Engineer: A proline flanked by glycine and arginine marks this site on a Paenibacillus WYL domain-containing protein.

The target sequence is: MSVKELEKLIGQVIEIIYEDKSGNITQRRVEVHGIKGGLLRATCLTTGGPRVFRTANILAWRQAKARYAG

The starting nanobody is: EVKLVESGGGLVQPGGSLRLSCAASGFTFSDYIMAWYRQTPGKQRDLVADILPDGDTYYGDSVKGRFTISRDNTKNTVYLQMNSLKPEDTAVYYCTAAPYDELAIEWLYDSWGQGTQVTVSS

The two are predicted to dock like this:
Amino acid sequence: MSVKELEKLIGQVIEIIYEDKSGNITQRRVEVHGIKGGLLRATCLTTGGPRVFRTANILAWRQAKARYAG
Amino acid sequence: EVKLVESGGGLVQPGGSLRLSCAASGFTFSDYIMAWYRQTPGKQRDLVADILPDGDTYYGDSVKGRFTISRDNTKNTVYLQMNSLKPEDTAVYYCTAAPYDELAIEWLYDSWGQGTQVTVSS
Repeated sequence: MSVKELEKLIGQVIEIIYEDKSGNITQRRVEVHGIKGGLLRATCLTTGGPRVFRTANILAWRQAKARYAG
Repeated sequence: EVKLVESGGGLVQPGGSLRLSCAASGFTFSDYIMAWYRQTPGKQRDLVADILPDGDTYYGDSVKGRFTISRDNTKNTVYLQMNSLKPEDTAVYYCTAAPYDELAIEWLYDSWGQGTQVTVSS
């Protein structure tokens, strides 16, 4: 994912498909706070707490319309 | 057992300052993202600030320039210096820790403190 594309998402809730460093593919609904140093700074809406994601490991994303997803 | 204890809240007039502390134990503090969130009744917890293991910080827009997050890895403590306080800053402030490495099995915030009340009122 380009940093430029991700910067447009600041303040939004998105779903990301992410490859962790063990190679596991996960799906997370996150509120995007910023991008810095190759890291997406976010709140994970499943756990309610902070997370960072390596932008190079974000495989796909889509916008979500609400903070509360069903 | 992971344990987070917030302190330093209180009643303060608009324009005043407070310094919050969060003492942590039960995990390798220097490897974790530390963050402050705040919550008003009936609303979700909102990110105030976070700080990464390398000391890099992020601030919510409403507090940027007024609040400073810092950490002392030798004391296992994260701080929030709150200046130029406004009535809108009134909330319960929570400290939390989250794994920096996404290999953390649960991706759990794991622990939240009980919170410390900050009230800004004239």

Analyst: All structures and binding effects here are model predictions, untested by experiment. Numbering is sequential along each chain, without an antibody scheme. Mutated residues are the nanobody's, and their contact partners are the target's.

Engineer: What about phenylalanine in place of Tyr58 and leucine in place of Tyr109?

Analyst: In CDR2, Tyr58 lies against target His33, Gly34 and Arg41, hydrogen-bonding to the His33 backbone. Tyr109, in CDR3, has no steady partner. Predicted binding is stronger, and both mutations enter the parent sequence. Phe58 keeps the packing, suggesting the hydroxyl is dispensable, while Leu109 grazes Thr47.

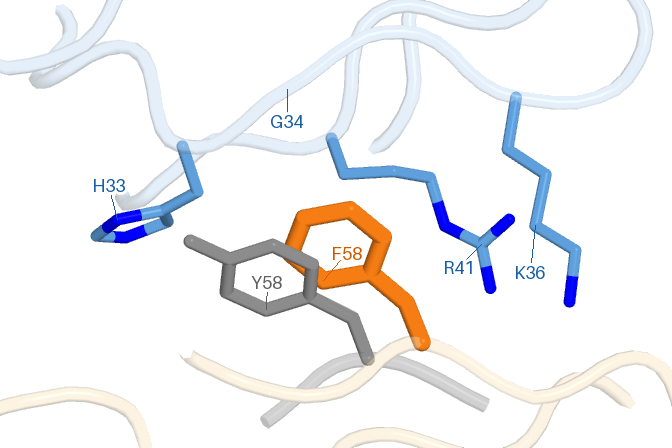
Phenylalanine (orange) in place of Tyr58 (gray), near target His33, Gly34 and Arg41 (blue). These views use one predicted model apiece and draw its polar contacts as dashes; the discussion ignores those that don't recur across predictions.

Engineer: Glycine in place of Phe58, proline in place of Asp110?

Analyst: Phe58 covers that same patch, and Asp110 grazes Thr47. The calculation strongly disfavors this step. Gly58 scarcely reaches Arg41, so lost packing may contribute.

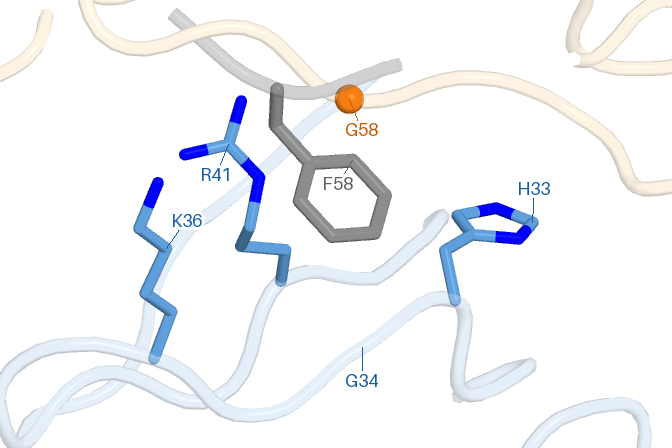
Glycine in place of Phe58, near target His33, Gly34 and Arg41.

Engineer: Valine in place of Ala35, lysine in place of Thr57, tyrosine in place of Pro99, serine in place of Leu108?

Analyst: CDR1's Ala35 meets Pro50, Thr57's backbone bonds to Lys36, Pro99 brushes Arg51, and Leu108 lacks a partner. Predicted binding is much weaker. Val35 and Lys57 preserve their contacts, but packing elsewhere on Pro50, Arg41 and Lys36 is lost, with no clear culprit.

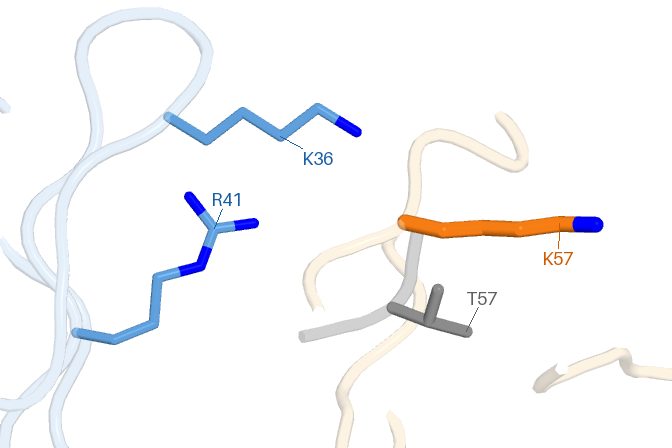
Lysine in place of Thr57, near target Lys36 and Arg41.

Engineer: Serine in place of Ala35, aspartate in place of Glu102, phenylalanine in place of Leu109, lysine in place of Asp110?

Analyst: Ala35 meets Pro50, Glu102 hydrogen-bonds to Tyr18 and salt-bridges Arg54, and the other two graze Thr47. This is computed to be unfavorable. The nanobody shifts, and of the four only Asp102 touches the target, faintly, at Lys21. Its shorter reach may contribute.

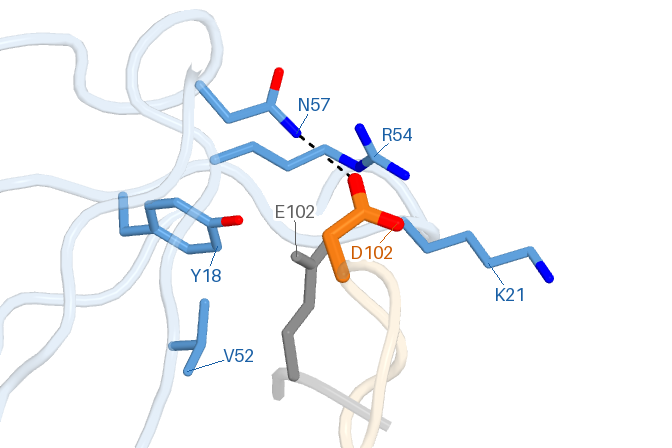
Aspartate in place of Glu102, near target Tyr18, Lys21 and Arg54.

Engineer: Asparagine in place of Phe58, histidine in place of Ala98, arginine in place of Glu106, proline in place of Asp110?

Analyst: Phe58 covers its patch, Ala98 meets Pro50, Glu106 pairs with Arg28, and Asp110 grazes Thr47. Binding is far less likely, by the model. Asn58 keeps only Arg41, Arg106 loses the bridge, and Pro110 meets Gly49. His98 contacts Pro50 and Arg51, possibly crowding them.

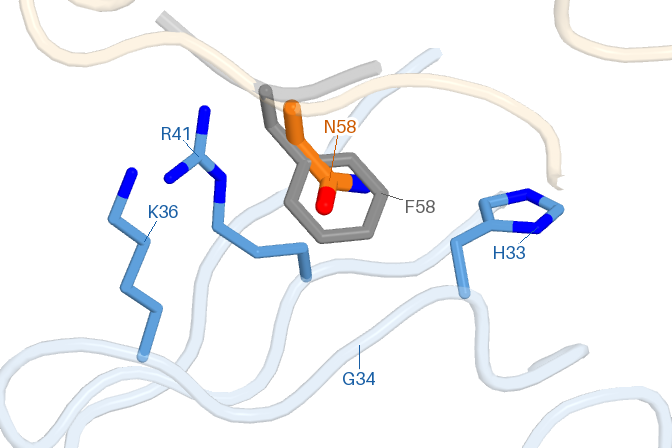
Asparagine in place of Phe58, near target His33, Gly34 and Arg41.

Engineer: Asparagine in place of Asp50, leucine in place of Phe58?

Analyst: Asp50 salt-bridges Arg41, which Phe58 also touches. The calculation disfavors the pair. Asn50 offers only a hydrogen bond, and Leu58 misses Gly34. Removing the arginine's countercharge plausibly hurts.

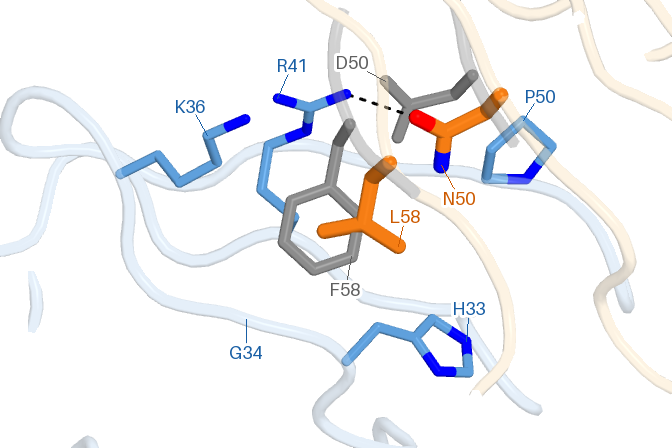
Leucine in place of Phe58 and asparagine in place of Asp50, near target His33 and Arg41.

Engineer: Glycine in place of Leu103, arginine in place of Glu106?

Analyst: Leu103 rests against Asp20, and Glu106 pairs with Arg28. Predicted binding is about unchanged, so the parent sequence stays. Both contacts vanish, as does the binder's Glu102 bridge to Arg54, leaving the tolerance unexplained.

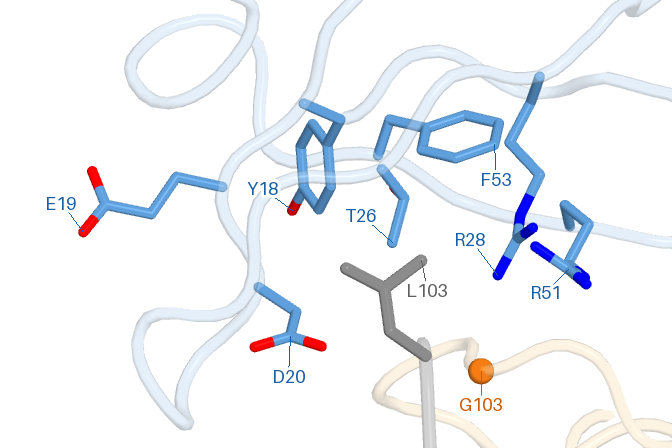
Glycine in place of Leu103, near target Asp20 and Arg28.

Engineer: Glycine in place of both Leu103 and Ala104, tyrosine in place of Leu109, proline in place of Asp110?

Analyst: Leu103 meets Asp20, Ala104 lacks a partner, and the others graze Thr47. This step is favored by the calculation and carried forward. Gly103's backbone bonds to Arg28 and the Val52 backbone. Tyr109 and Pro110 settle against Thr47, and the binder's Asp101 gains a bridge to Arg51. Adjacent glycines may let CDR3 bend closer, though no mutation is isolated.

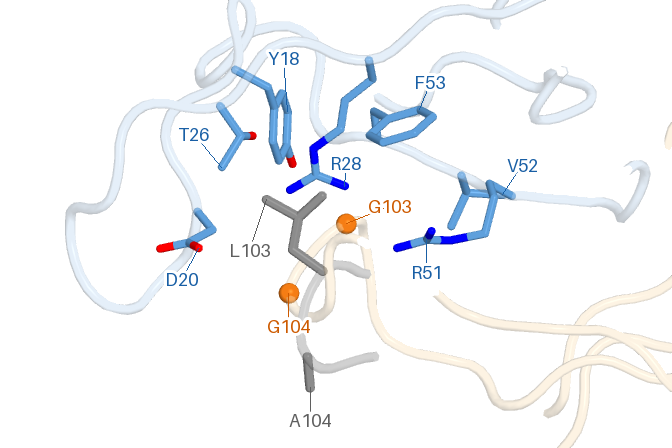
Glycine in place of Leu103 and Ala104, near target Arg28, Arg51 and Val52.

Engineer: Methionine in place of Phe58, isoleucine in place of Tyr100, aspartate in place of Glu102, leucine in place of Gly103?

Analyst: Phe58 covers its patch, Tyr100 meets Val52, Glu102 engages Tyr18, Leu39 and Arg54, and Gly103 makes those backbone bonds. Predicted binding is far weaker. Met58 keeps the packing and Asp102 the Arg54 bridge, but Ile100 disengages and Leu103 loses both bonds, suggesting a disrupted CDR3 fit.

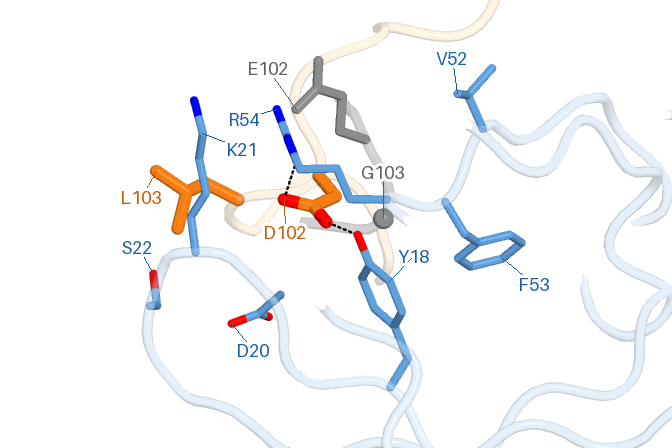
Aspartate in place of Glu102 and leucine in place of Gly103, near target Val52 and Arg54.

Engineer: Leucine in place of Thr96, tyrosine in place of Gly104?

Analyst: Thr96 sits against Pro50, while Gly104 brushes Asp20 and Arg51. The pair is computed to be very unfavorable. Tyr104 leans on Asp20, but Leu96 hardly reaches Pro50. Either position may lack room for bulk.

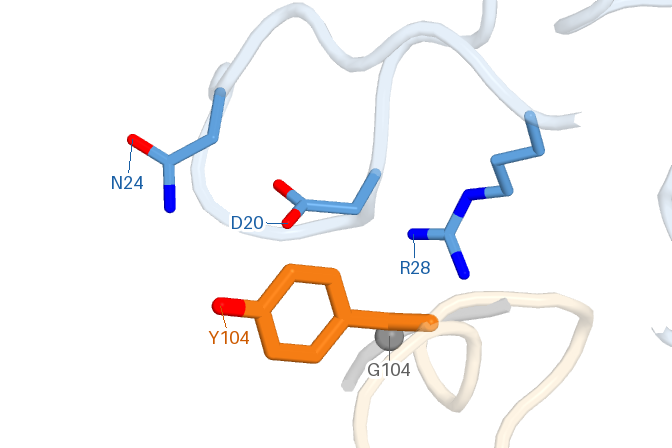
Tyrosine in place of Gly104, near target Asp20 and Arg28.

Engineer: Glutamine in place of both Asp50 and Asp56, glutamate in place of Leu52, aspartate in place of Gly104?

Analyst: Both aspartates salt-bridge Arg41, which Leu52 touches, and Asp56 also pairs with Lys36. Gly104 brushes Asp20 and Arg51. By the model, this variant is much less likely to bind. Asp104 adds no contact, and Glu52's new bridge to Arg41 apparently cannot replace those lost.

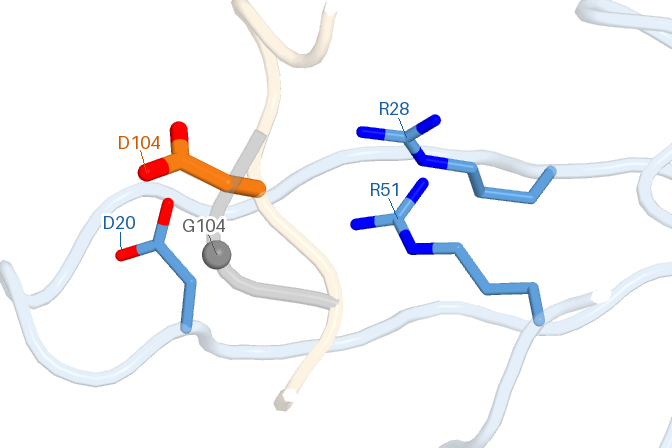
Aspartate in place of Gly104, near target Asp20, Arg28 and Arg51.

Engineer: Tryptophan in place of both Asp56 and Asp101, asparagine in place of both Glu106 and Trp107?

Analyst: Asp56 bridges Lys36 and Arg41, Asp101 and Glu106's backbone hold Arg51, and Trp107 meets Thr46. The calculation heavily disfavors this. Asn107 bonds to Arg28, but the aspartates' bridges and the binder's Gly103 bonds disappear, probably outweighing that gain.

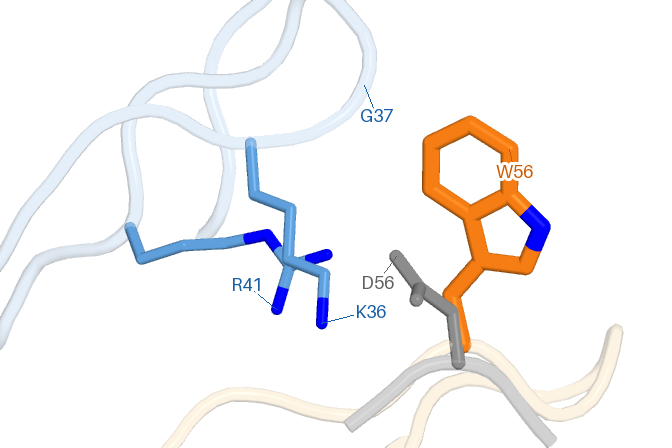
Tryptophan in place of Asp56, near target Lys36, Gly37 and Arg41.

Engineer: Serine in place of Asp50, phenylalanine in place of Asp101, serine in place of Trp107, lysine in place of Tyr109?

Analyst: The old residues contact Arg41, Arg51, Thr46 and Thr47, respectively. Predicted binding is far weaker. No reliable bound arrangement emerges, so blaming the lost acids is conjecture.

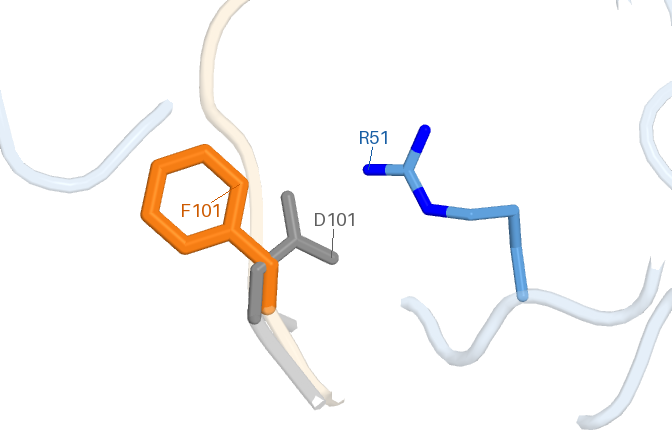
Phenylalanine in place of Asp101, with target Arg51.

Engineer: Proline in place of Ile105, arginine in place of Glu106, aspartate in place of Trp107, glutamate in place of Leu108?

Analyst: The first two bond to Arg51 through their backbones, Trp107 meets Thr46, and Leu108 contacts Thr47 and Arg51. This is computed to be favorable and becomes the parent sequence. Asp107 salt-bridges both Arg28 and Arg51, Pro105's backbone bonds to Arg28, Arg106 keeps its backbone bond, and Glu108 grazes Thr47. An acid between two arginines is a plausible, unisolated cause.

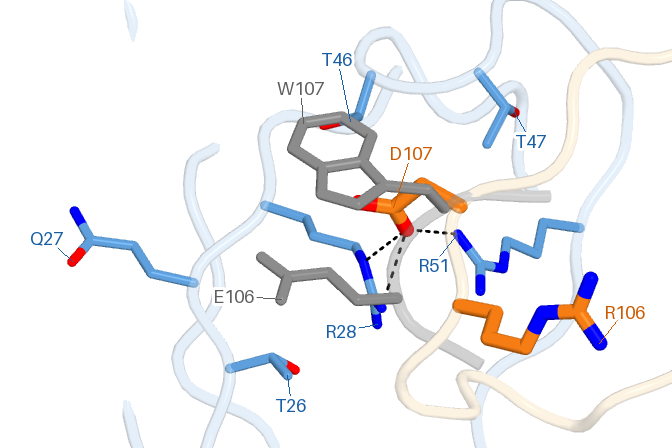
Aspartate in place of Trp107 and arginine in place of Glu106, near target Arg28 and Arg51.

Engineer: Lysine in place of Asp31, asparagine in place of Phe58?

Analyst: Asp31 lacks a partner, while Phe58 covers His33, Gly34 and Arg41. The calculation is roughly indifferent, and neither mutation is kept. Lys31 stays unengaged and Asn58 retains only Arg41, so the ring seems optional in this background.

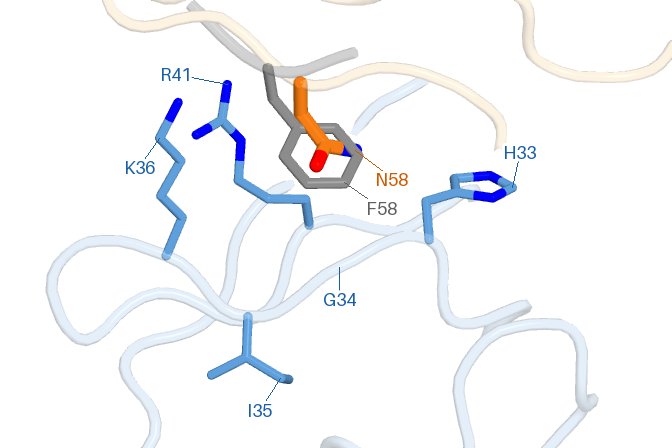
Asparagine in place of Phe58, near target His33, Gly34 and Arg41.

Engineer: Lysine in place of Asp56, aspartate in place of Gly104, glutamine in place of Asp107, leucine in place of Pro110?

Analyst: Asp56 bridges Lys36 and Arg41, Gly104 and Asp107 hold Arg28 and Arg51, and Pro110 lies along Thr47 to Gly49. Predicted binding is weaker. Lys56 only brushes Arg41, Asp104 disengages, Gln107 hydrogen-bonds to Arg51, and Leu110 misses Gly48. Lost charge pairing probably contributes.

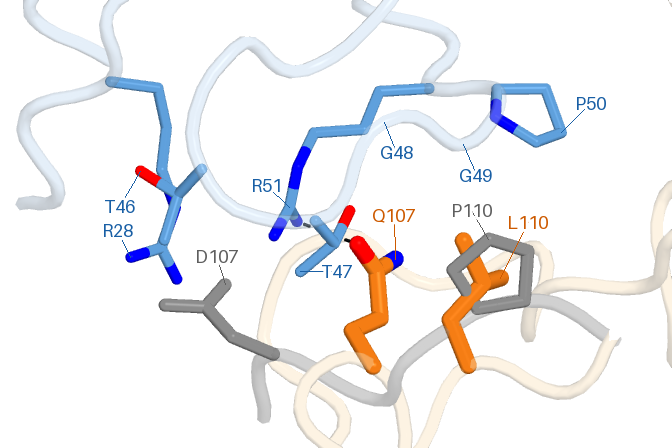
Glutamine in place of Asp107 and leucine in place of Pro110, near target Arg28, Thr47 and Arg51.

Engineer: Which design comes out best?

Analyst: The parent sequence that introduces Asp107, with far stronger predicted binding than the start: EVKLVESGGGLVQPGGSLRLSCAASGFTFSDYIMAWYRQTPGKQRDLVADILPDGDTFYGDSVKGRFTISRDNTKNTVYLQMNSLKPEDTAVYYCTAAPYDEGGPRDEYPSWGQGTQVTVSS

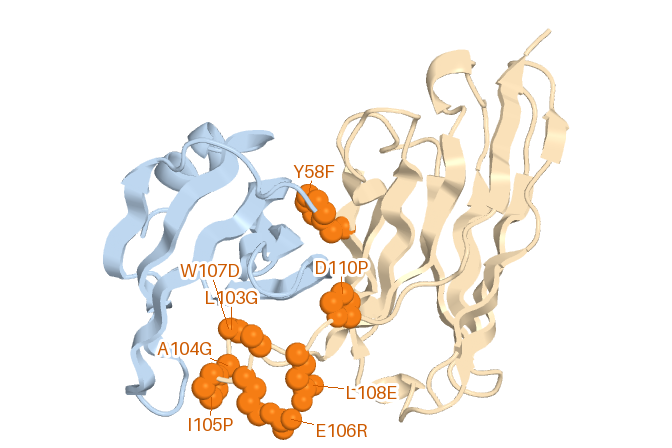
The final complex, with the target pale blue, the binder pale orange and changed side chains as orange spheres.

Engineer: What does this target want from a binder?

Analyst: The predictions favor acids facing its basic residues: binder Asp50 and Asp56 at target Arg41 and Lys36, Asp101 and Asp107 at Arg51 and Arg28, and Glu102 at Arg54. They favor small side chains at binder positions 35, 96 and 98 around target Pro50, glycines at 103 and 104 for backbone bonding, and Tyr109 and Pro110 against target Thr47. Binder position 58 suits phenylalanine, though asparagine can be tolerated. They argue against removing those acids or adding bulk at the small positions, but because the mutations come in groups, each preference remains an inference.